# Side-chain substitutions in a minibinder against an archaeal tRNA-splicing endonuclease

Target, archaeal tRNA-splicing endonuclease: MAKKSVIKAVFDGDKVITENSDEARELYNQSRYGALLNTERVKLSFLESYYLLEKERLEIYTETNKLILLSTFLKKIKKKEPRFVVRYAVYKDIRDRGYIIKTALKFGADFRVYNRGVKPGEDHAKWVVFAVQEGETYTWHEFSAKNRVAHSTRKKLLLGIVDDEGDVSYWECRWLKP

Starting minibinder, 76 residues: GRLIIILIFLDDNGNVLEAFEFTQLNKDDKNLPDVDDGEDVVIIIIVKLEPGEEPDDYEIVLTPDNPRVAKAPPKR

In silico complex, binder last:
Amino acid sequence: MAKKSVIKAVFDGDKVITENSDEARELYNQSRYGALLNTERVKLSFLESYYLLEKERLEIYTETNKLILLSTFLKKIKKKEPRFVVRYAVYKDIRDRGYIIKTALKFGADFRVYNRGVKPGEDHAKWVVFAVQEGETYTWHEFSAKNRVAHSTRKKLLLGIVDDEGDVSYWECRWLKP
Amino acid sequence: GRLIIILIFLDDNGNVLEAFEFTQLNKDDKNLPDVDDGEDVVIIIIVKLEPGEEPDDYEIVLTPDNPRVAKAPPKR
């Protein structure tokens, strides 16, 4: 039974990059956290970093080797990403269910999600996901645009609705063309 | 089965402008939906535009229990 070690990373104010270790590379190789750099280190998004920090799989340090605590890291990244808390609720819930989830900025969506056992590069993502605070409204045209994103990429649209308790409810939406 | 909500928007003559199908995931299910092969409960919501109304006079409200349609507040 392999013992999980804590992976160390540095946050420079803009990006989180892991140490150069086999354990760090396994974040990418096994579960597609981040992106593998030419230096054989892994660059993590803020969502990935916060998730791994919260799971005690990652320690994050300043460039001067000071440990950054979970609450401090959250404060820093919330300033940089206003929708972070809502997006994280959905990110965490999907990761906890065992799916690989990546940012989908190219599709104009919060995330793309791969079916179980599928990694980026092996097959295409199955869902595009929008993270939504409960009670959020969309005009008809705004909602239609989300459905067009899913349709144009041949993916299913998944709405992750975050309630006031931080729990996520999911609706799969299909555009029924007249 | 699962709860399915079909939202249908009609123009003032009764022609279908657009329709959406929302399928609820069971909160206890650890899997995201893959294939819909069971019997479901279906609720159909029809919104017919009145003369002079436009689609953006309506908003889609997203809640954990169901998507809903509400008339947008007047602009100030």
């Amino acid at each position: 039974m392999a013992k999980k070690s804590v992976i160390k990373a540095v946050f420079d104010g803009d990006k989180v990059i892991t140490e150069n270790s086999d354990e760090a590379r396994e974040l990418y190789n096994q579960s597609r956290y981040g992106a593998l750099l030419n230096t054989e280190r892994v660059k993590l998004s803020f969502l990935e970093s916060y998730y791994l920090l919260e799971k005690e799989r990652l320690e994050i340090y300043t460039e001067t080797n000071k440990l950054i605590l979970l609450s401090t890291f959250l404060k820093k990244i919330k300033k940089k990403e206003p929708r972070f808390v809502v997006r994280y609720a959905v990110y965490k819930d999907i990761r906890d269910r065992g799916y690989i989830i990546k940012t989908a900025l190219k599709f104009g969506a919060d995330f793309r999600v791969y079916n179980r056992g599928v990694k980026p590069g092996e097959d295409h993502a199955k869902w595009v996901v929008f993270a939504v605070q409960e009670g959020e409204t969309y005009t008809w045209h705004e909602f239609s645009a989300k459905n067009r994103v899913a349709h144009s990429t041949r993916k299913k649209l998944l709405l992750g609705i975050v309630d006031d308790e931080g729990d996520v409810s999911y609706w799969e939406c299909r555009w029924l063309k007249p | 089965g699962r709860l399915i909500i079909i939202l249908i928007f009609l123009d003032d003559n009764g022609n279908v402008l657009e329709a959406f199908e929302f399928t609820q995931l069971n909160k206890d299910d650890k899997n995201l939906p893959d294939v819909d092969d069971g019997e479901d409960v279906v609720i159909i919501i029809i919104v017919k535009l009145e003369p002079g109304e436009e689609p953006d006079d309506y908003e889609i409200v997203l809640t954990p229990d169901n998507p809903r349609v509400a008339k947008a507040p007047p602009k100030r």

The site offered two strand edges. Binder strand 2 paired with the target around Glu172 to Leu176, and binder strand 4 with target Gly135 to Tyr138. Nonpolar binder side chains met target Trp140, Phe143, Leu159, Ile161 and Trp171, while a binder loop reached target Arg97, Tyr99, Arg116 and Trp127.

All structures and outcomes here came from computation, and no affinity was measured. Each round tested one substitution on the incumbent, the best design up to that point.

## Round 1: p.Leu17Ile

Benchmarked against the starting design, p.Leu17Ile ranked about equally for predicted binding and was not retained. Binder Leu17 had rested against target Trp140, whereas isoleucine only grazed target Pro178. The leucine contact therefore appeared dispensable.

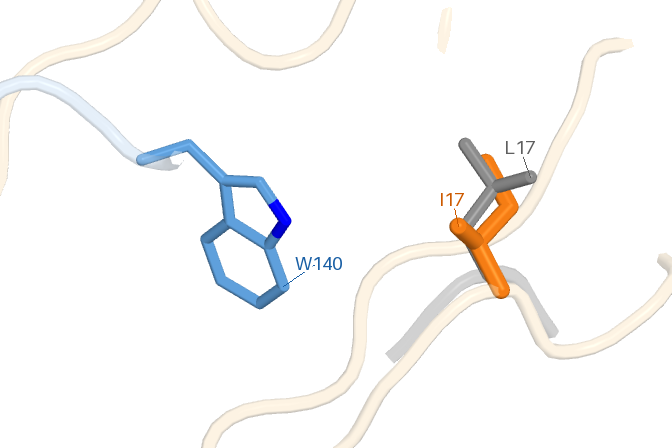
The p.Leu17Ile site, with the old side chain in gray, the new one in orange and target Trp140 in blue. Here and below, any dashes link polar atoms that lie close in one sampled model; only those that persist from model to model count as bonds in the text.

## Round 2: p.Phe20Met

For p.Phe20Met, the computed binding verdict was neutral, and the incumbent stood. Methionine kept the ring's contacts with target Phe143, Asn147 and Trp175, and exchanged Cys173 for Trp140. A flexible nonpolar chain could apparently fill much the same space.

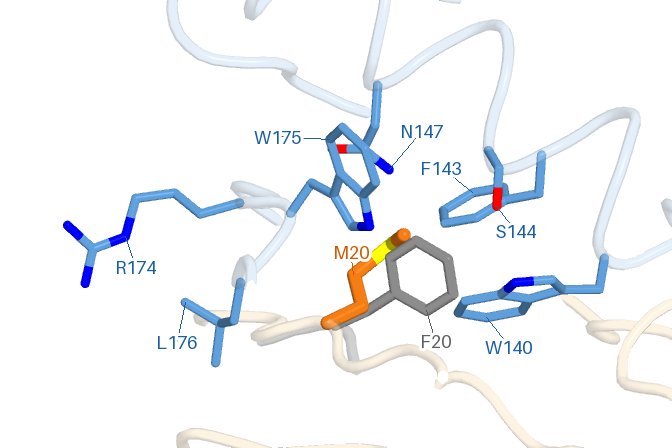
The p.Phe20Met site, with target residues including Trp140, Phe143, Asn147 and Trp175.

## Round 3: p.Asp34Glu

The main point about p.Asp34Glu was that it left the predicted interaction essentially alone. Binder Asp34 had no steady partner, and the longer glutamate merely brushed target Asn115 and Lys126, forming no salt bridge. Aspartate stayed.

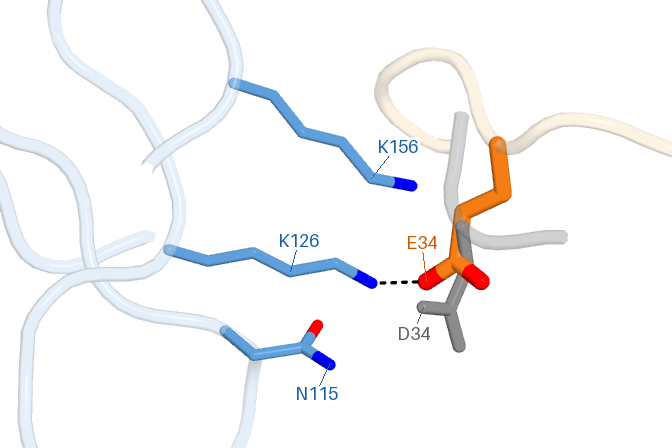
The p.Asp34Glu site, with target Asn115, Lys126 and Lys156.

## Round 4: p.Asp56His

With p.Asp56His, the target was expected to be held about equally tightly, so the incumbent remained. Binder Asp56 had touched target Thr139 and hydrogen-bonded to the backbone of target Trp140 and His141, two residues that histidine only skimmed. The contacts did not explain why losing these loop bonds cost so little.

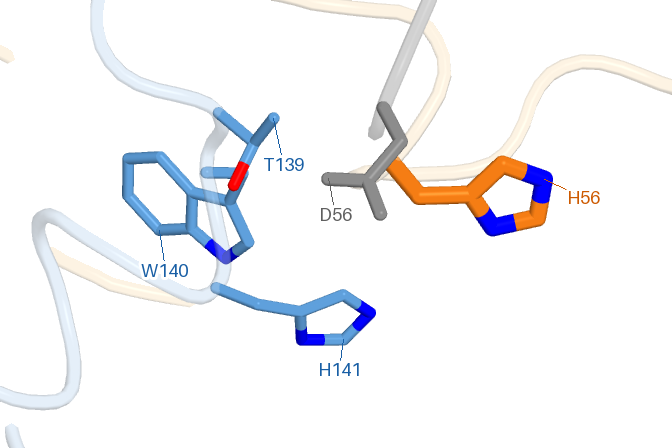
The p.Asp56His site, with target Thr139, Trp140 and His141.

## Round 5: p.Ile60Thr

Against the incumbent, p.Ile60Thr ranked lower for predicted binding and was dropped. At this strand 4 position, both residues paired with the backbone of target Tyr138 and touched target Phe143. The smaller, polar threonine probably suited that aromatic surface less well, although some contacts elsewhere also lapsed.

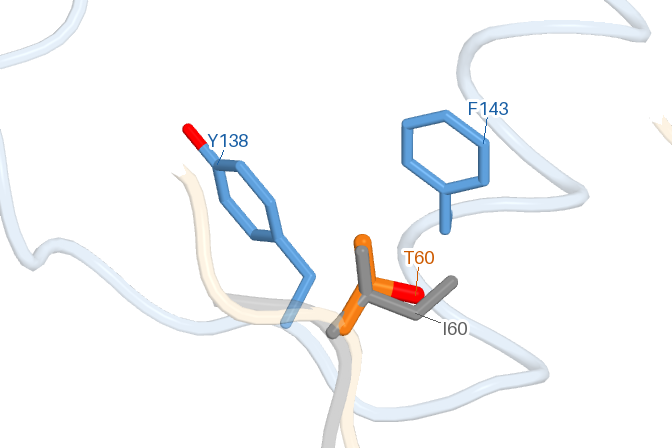
The p.Ile60Thr site, with target Tyr138 and Phe143.

## Round 6: p.Thr23Val

The modelled binding verdict on p.Thr23Val was neutral, and threonine stayed. This strand 2 position engaged target Glu172 backbone to backbone. Valine, similar in shape, preserved the pairing, suggesting that the hydroxyl contributed little.

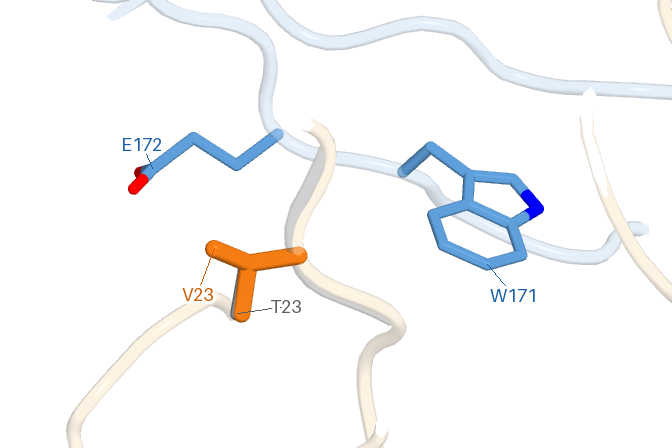
The p.Thr23Val site, with target Trp171 and Glu172.

## Round 7: p.Val61Thr

The p.Val61Thr substitution strengthened the predicted interaction, giving a new incumbent. Binder Val61, in strand 4, had lain against target Gly135 and Thr137. Threonine kept the first contact and hydrogen-bonded to Thr137, while binder Ile60 gained packing against target Tyr138. The benefit plausibly came from offering a hydroxyl to a polar neighbor while keeping the β-branched shape that strands favor.

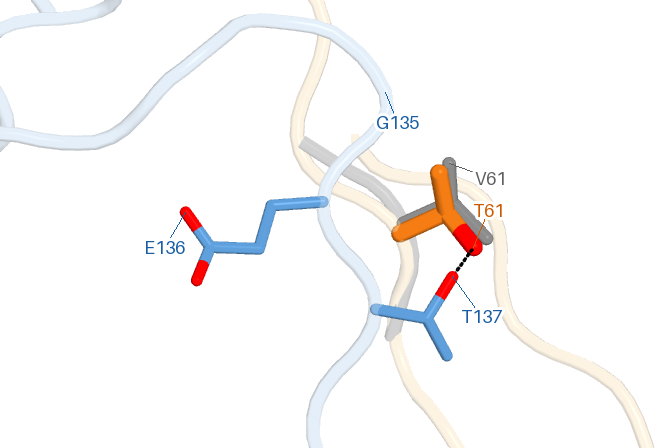
The p.Val61Thr site, with target Gly135, Glu136 and Thr137.

## Round 8: p.Tyr58Asn

Had p.Tyr58Asn been adopted, the predicted hold on the target would have been weaker. Binder Tyr58 had paired through its backbone with target Trp140. Asparagine lost that bond, and binder Leu7 and Ile60 also lost contact with the tryptophan. Tyrosine may have acted indirectly, keeping this end of strand 4 in position.

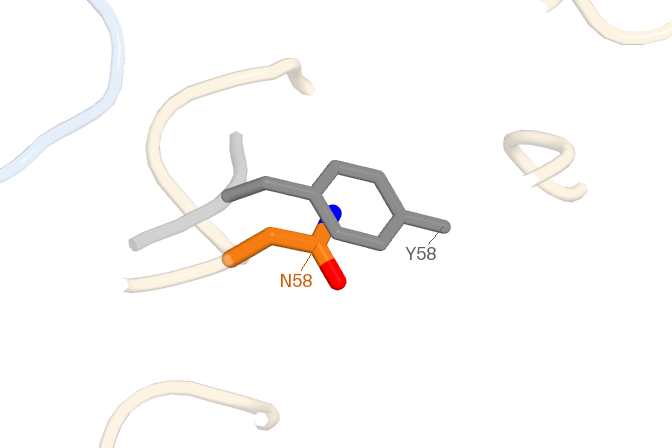
The p.Tyr58Asn site, with no target residue close enough to be drawn.

## Round 9: p.Asp29Pro

Compared with the incumbent, p.Asp29Pro ranked about level for computed binding and was set aside. Both residues hydrogen-bonded to target Arg97 through the binder backbone, so that bond needed no acidic side chain. The surrounding loop gained contacts with Arg97 and lost others with target Leu158.

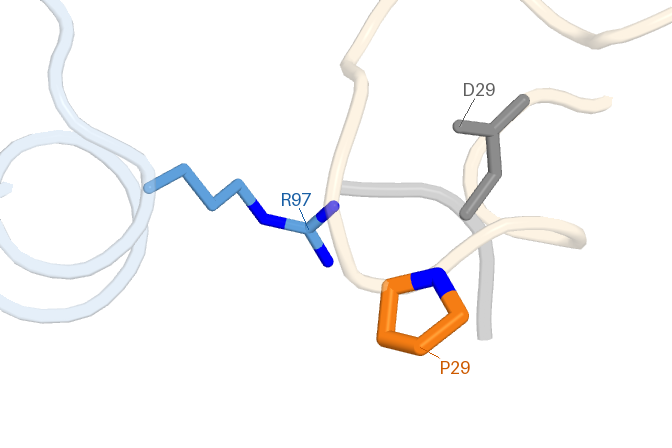
The p.Asp29Pro site, with target Arg97.

## Round 10: p.Thr61Asn

For p.Thr61Asn, the predicted binding verdict was unfavorable, and threonine stayed. Asparagine traded the hydrogen bond to target Thr137 for bonds to the backbone of target Gly135 and Glu136, and binder Leu62 lost its own pairing with Gly135. Polarity alone seemed insufficient, and the amide may have disturbed the strand pairing.

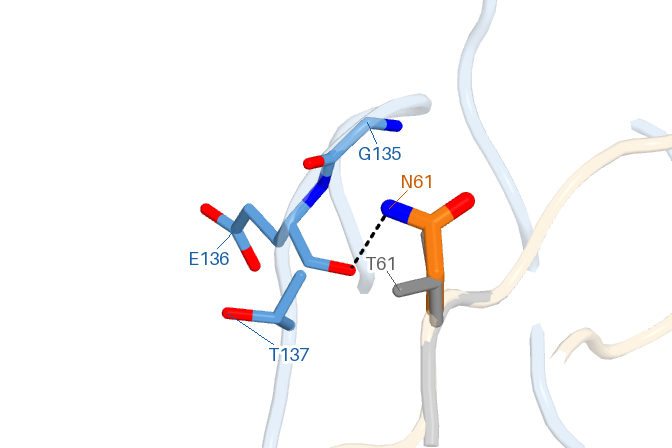
The p.Thr61Asn site, with target Gly135, Glu136 and Thr137.

## Round 11: p.Glu21Asp

The p.Glu21Asp substitution weakened the modelled interaction and was not kept. In strand 2, aspartate preserved the backbone pairing and salt bridge with target Arg174 and still touched target Leu176, but no longer lay along the arginine. Glutamate's extra methylene probably supplied packing that charge alone could not replace.

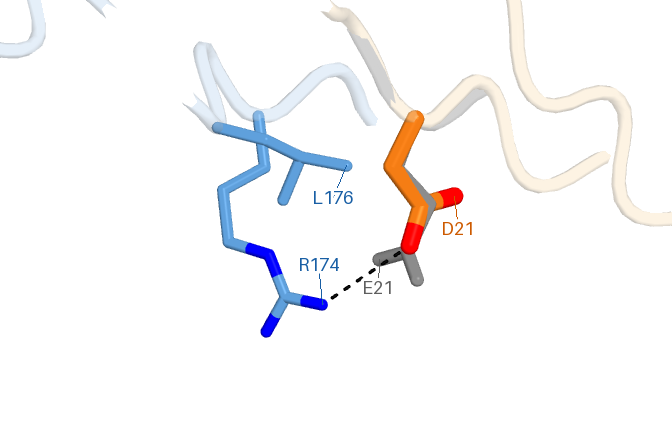
The p.Glu21Asp site, with target Arg174 and Leu176.

## Round 12: p.Pro33Glu

With p.Pro33Glu, the target was predicted to be held more tightly, and this variant became the incumbent. Binder Pro33, in the loop, had touched target Trp127, Leu158 and Glu172. Glutamate retained the Trp127 contact and formed a salt bridge with target Lys126. That attraction apparently outweighed both the nearby like charge of Glu172 and the loop's lost hydrogen bonds to target Arg116.

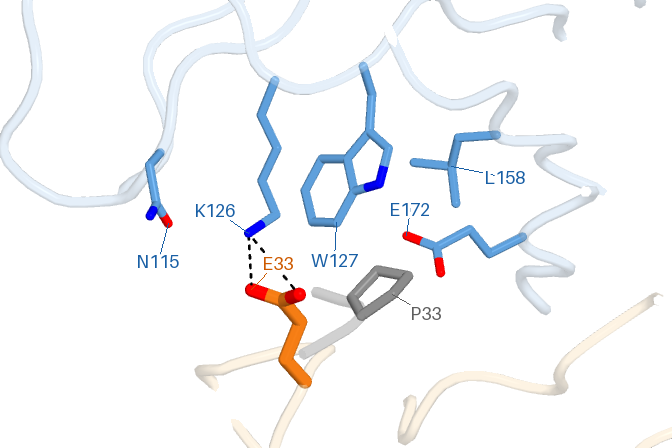
The p.Pro33Glu site, with target Asn115, Lys126, Trp127, Leu158 and Glu172.

## Round 13: p.Lys30Trp

Benchmarked against the incumbent, p.Lys30Trp ranked about equally for predicted binding, so lysine remained. Its hydrogen bond to the backbone of target Asp96 gave way to tryptophan resting on target Arg116. Binder Asn31 and Leu32 each lost packing, so the added bulk seemed only to redistribute the loop's contacts.

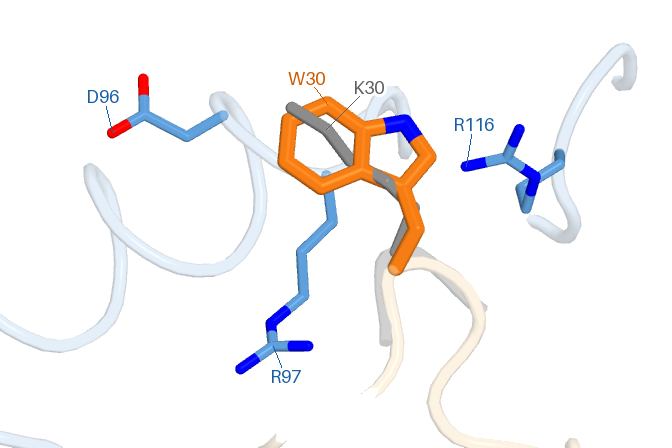
The p.Lys30Trp site, with target Asp96, Arg97 and Arg116.

## Round 14: p.Phe9Leu

The computed binding verdict on p.Phe9Leu was favorable, and it was carried forward. Both side chains reached target Trp140 from strand 1, but with leucine present, binder Glu18 gained hydrogen bonds to target Ser144 and Trp175. The smaller residue may have given the glutamate room to settle.

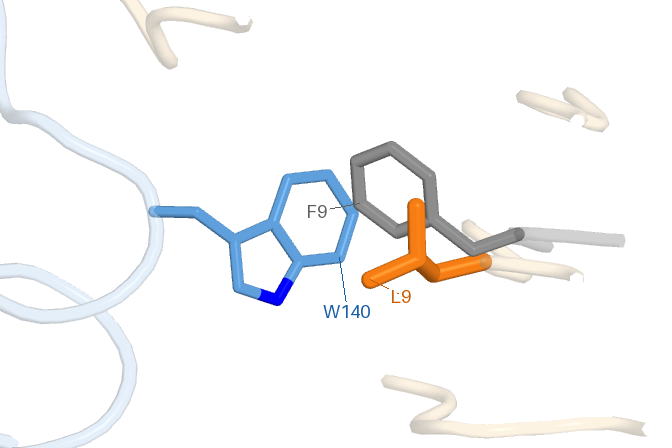
The p.Phe9Leu site, with target Trp140.

## Round 15: p.Tyr58Phe

The p.Tyr58Phe substitution left the predicted interaction much as it was, and tyrosine stayed. Unlike asparagine, phenylalanine maintained the backbone bond with target Trp140. This pointed to the ring, rather than its hydroxyl, as the useful feature.

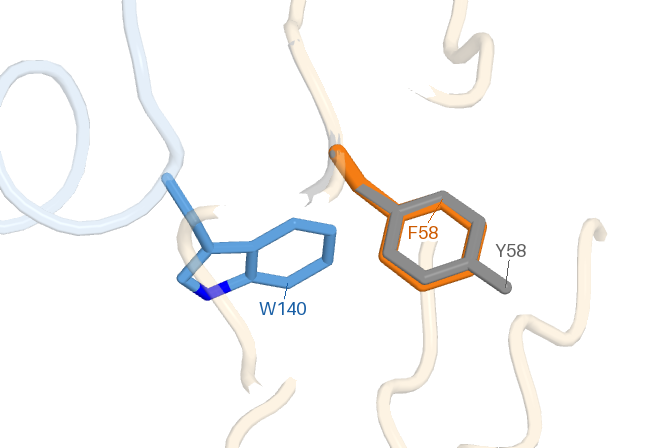
The p.Tyr58Phe site, with target Trp140.

## Round 16: p.Gln24Arg

With p.Gln24Arg, the expected hold on the target was about equally tight, and the incumbent stood. Both residues leaned on target Trp171 from the end of strand 2, and the added charge found no salt-bridge partner. Either long side chain appeared adequate.

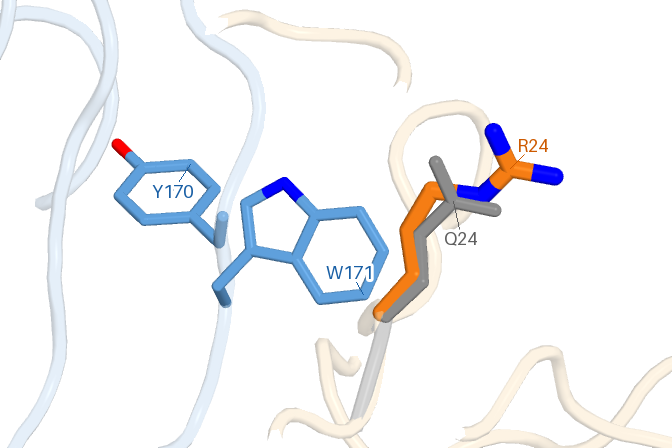
The p.Gln24Arg site, with target Tyr170 and Trp171.

## The overall best design

The best design combined p.Phe9Leu, p.Pro33Glu and p.Val61Thr. It ranked far above the start for predicted binding, and its interface was modelled with confidence.

Final sequence: GRLIIILILLDDNGNVLEAFEFTQLNKDDKNLEDVDDGEDVVIIIIVKLEPGEEPDDYEITLTPDNPRVAKAPPKR

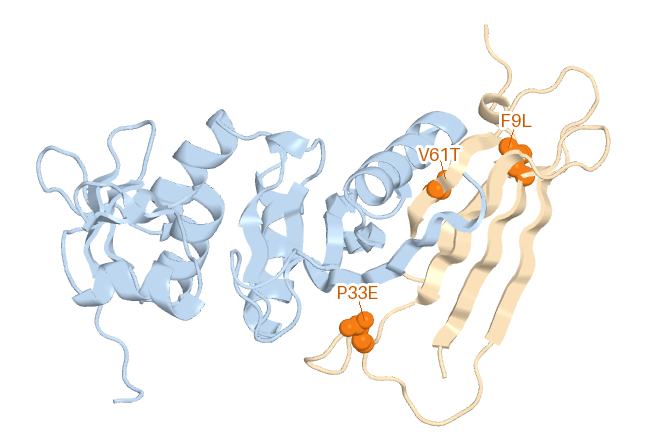
The final complex, with the target in pale blue, the binder in pale orange and the side chains that differ from the start as orange spheres.

## What this target wants from a binder

The predictions favored pairing with both target strand edges, supported by nonpolar side chains. Binder Phe20, Phe22, Ile60 and Leu62 gathered around target Phe143, and binder Leu3 and Ile5 met target Trp171, although only positions 20 and 60 among these were varied.

On the binder, they also favored leucine at 9, an aromatic ring at 58, and glutamates at 21 and 33 to meet target Arg174 and Lys126. Threonine was preferred at 61, though its hydrogen bond to target Thr137 was absent from the final model, leaving that explanation tentative. Binder positions 17, 20, 23, 24, 29, 30, 34 and 56 each tolerated the one alternative tried.

The changes to avoid, according to the predictions, were a small polar residue at binder position 60, a shortened acid at 21, and asparagine at 58 or 61, where it came with lost backbone pairing.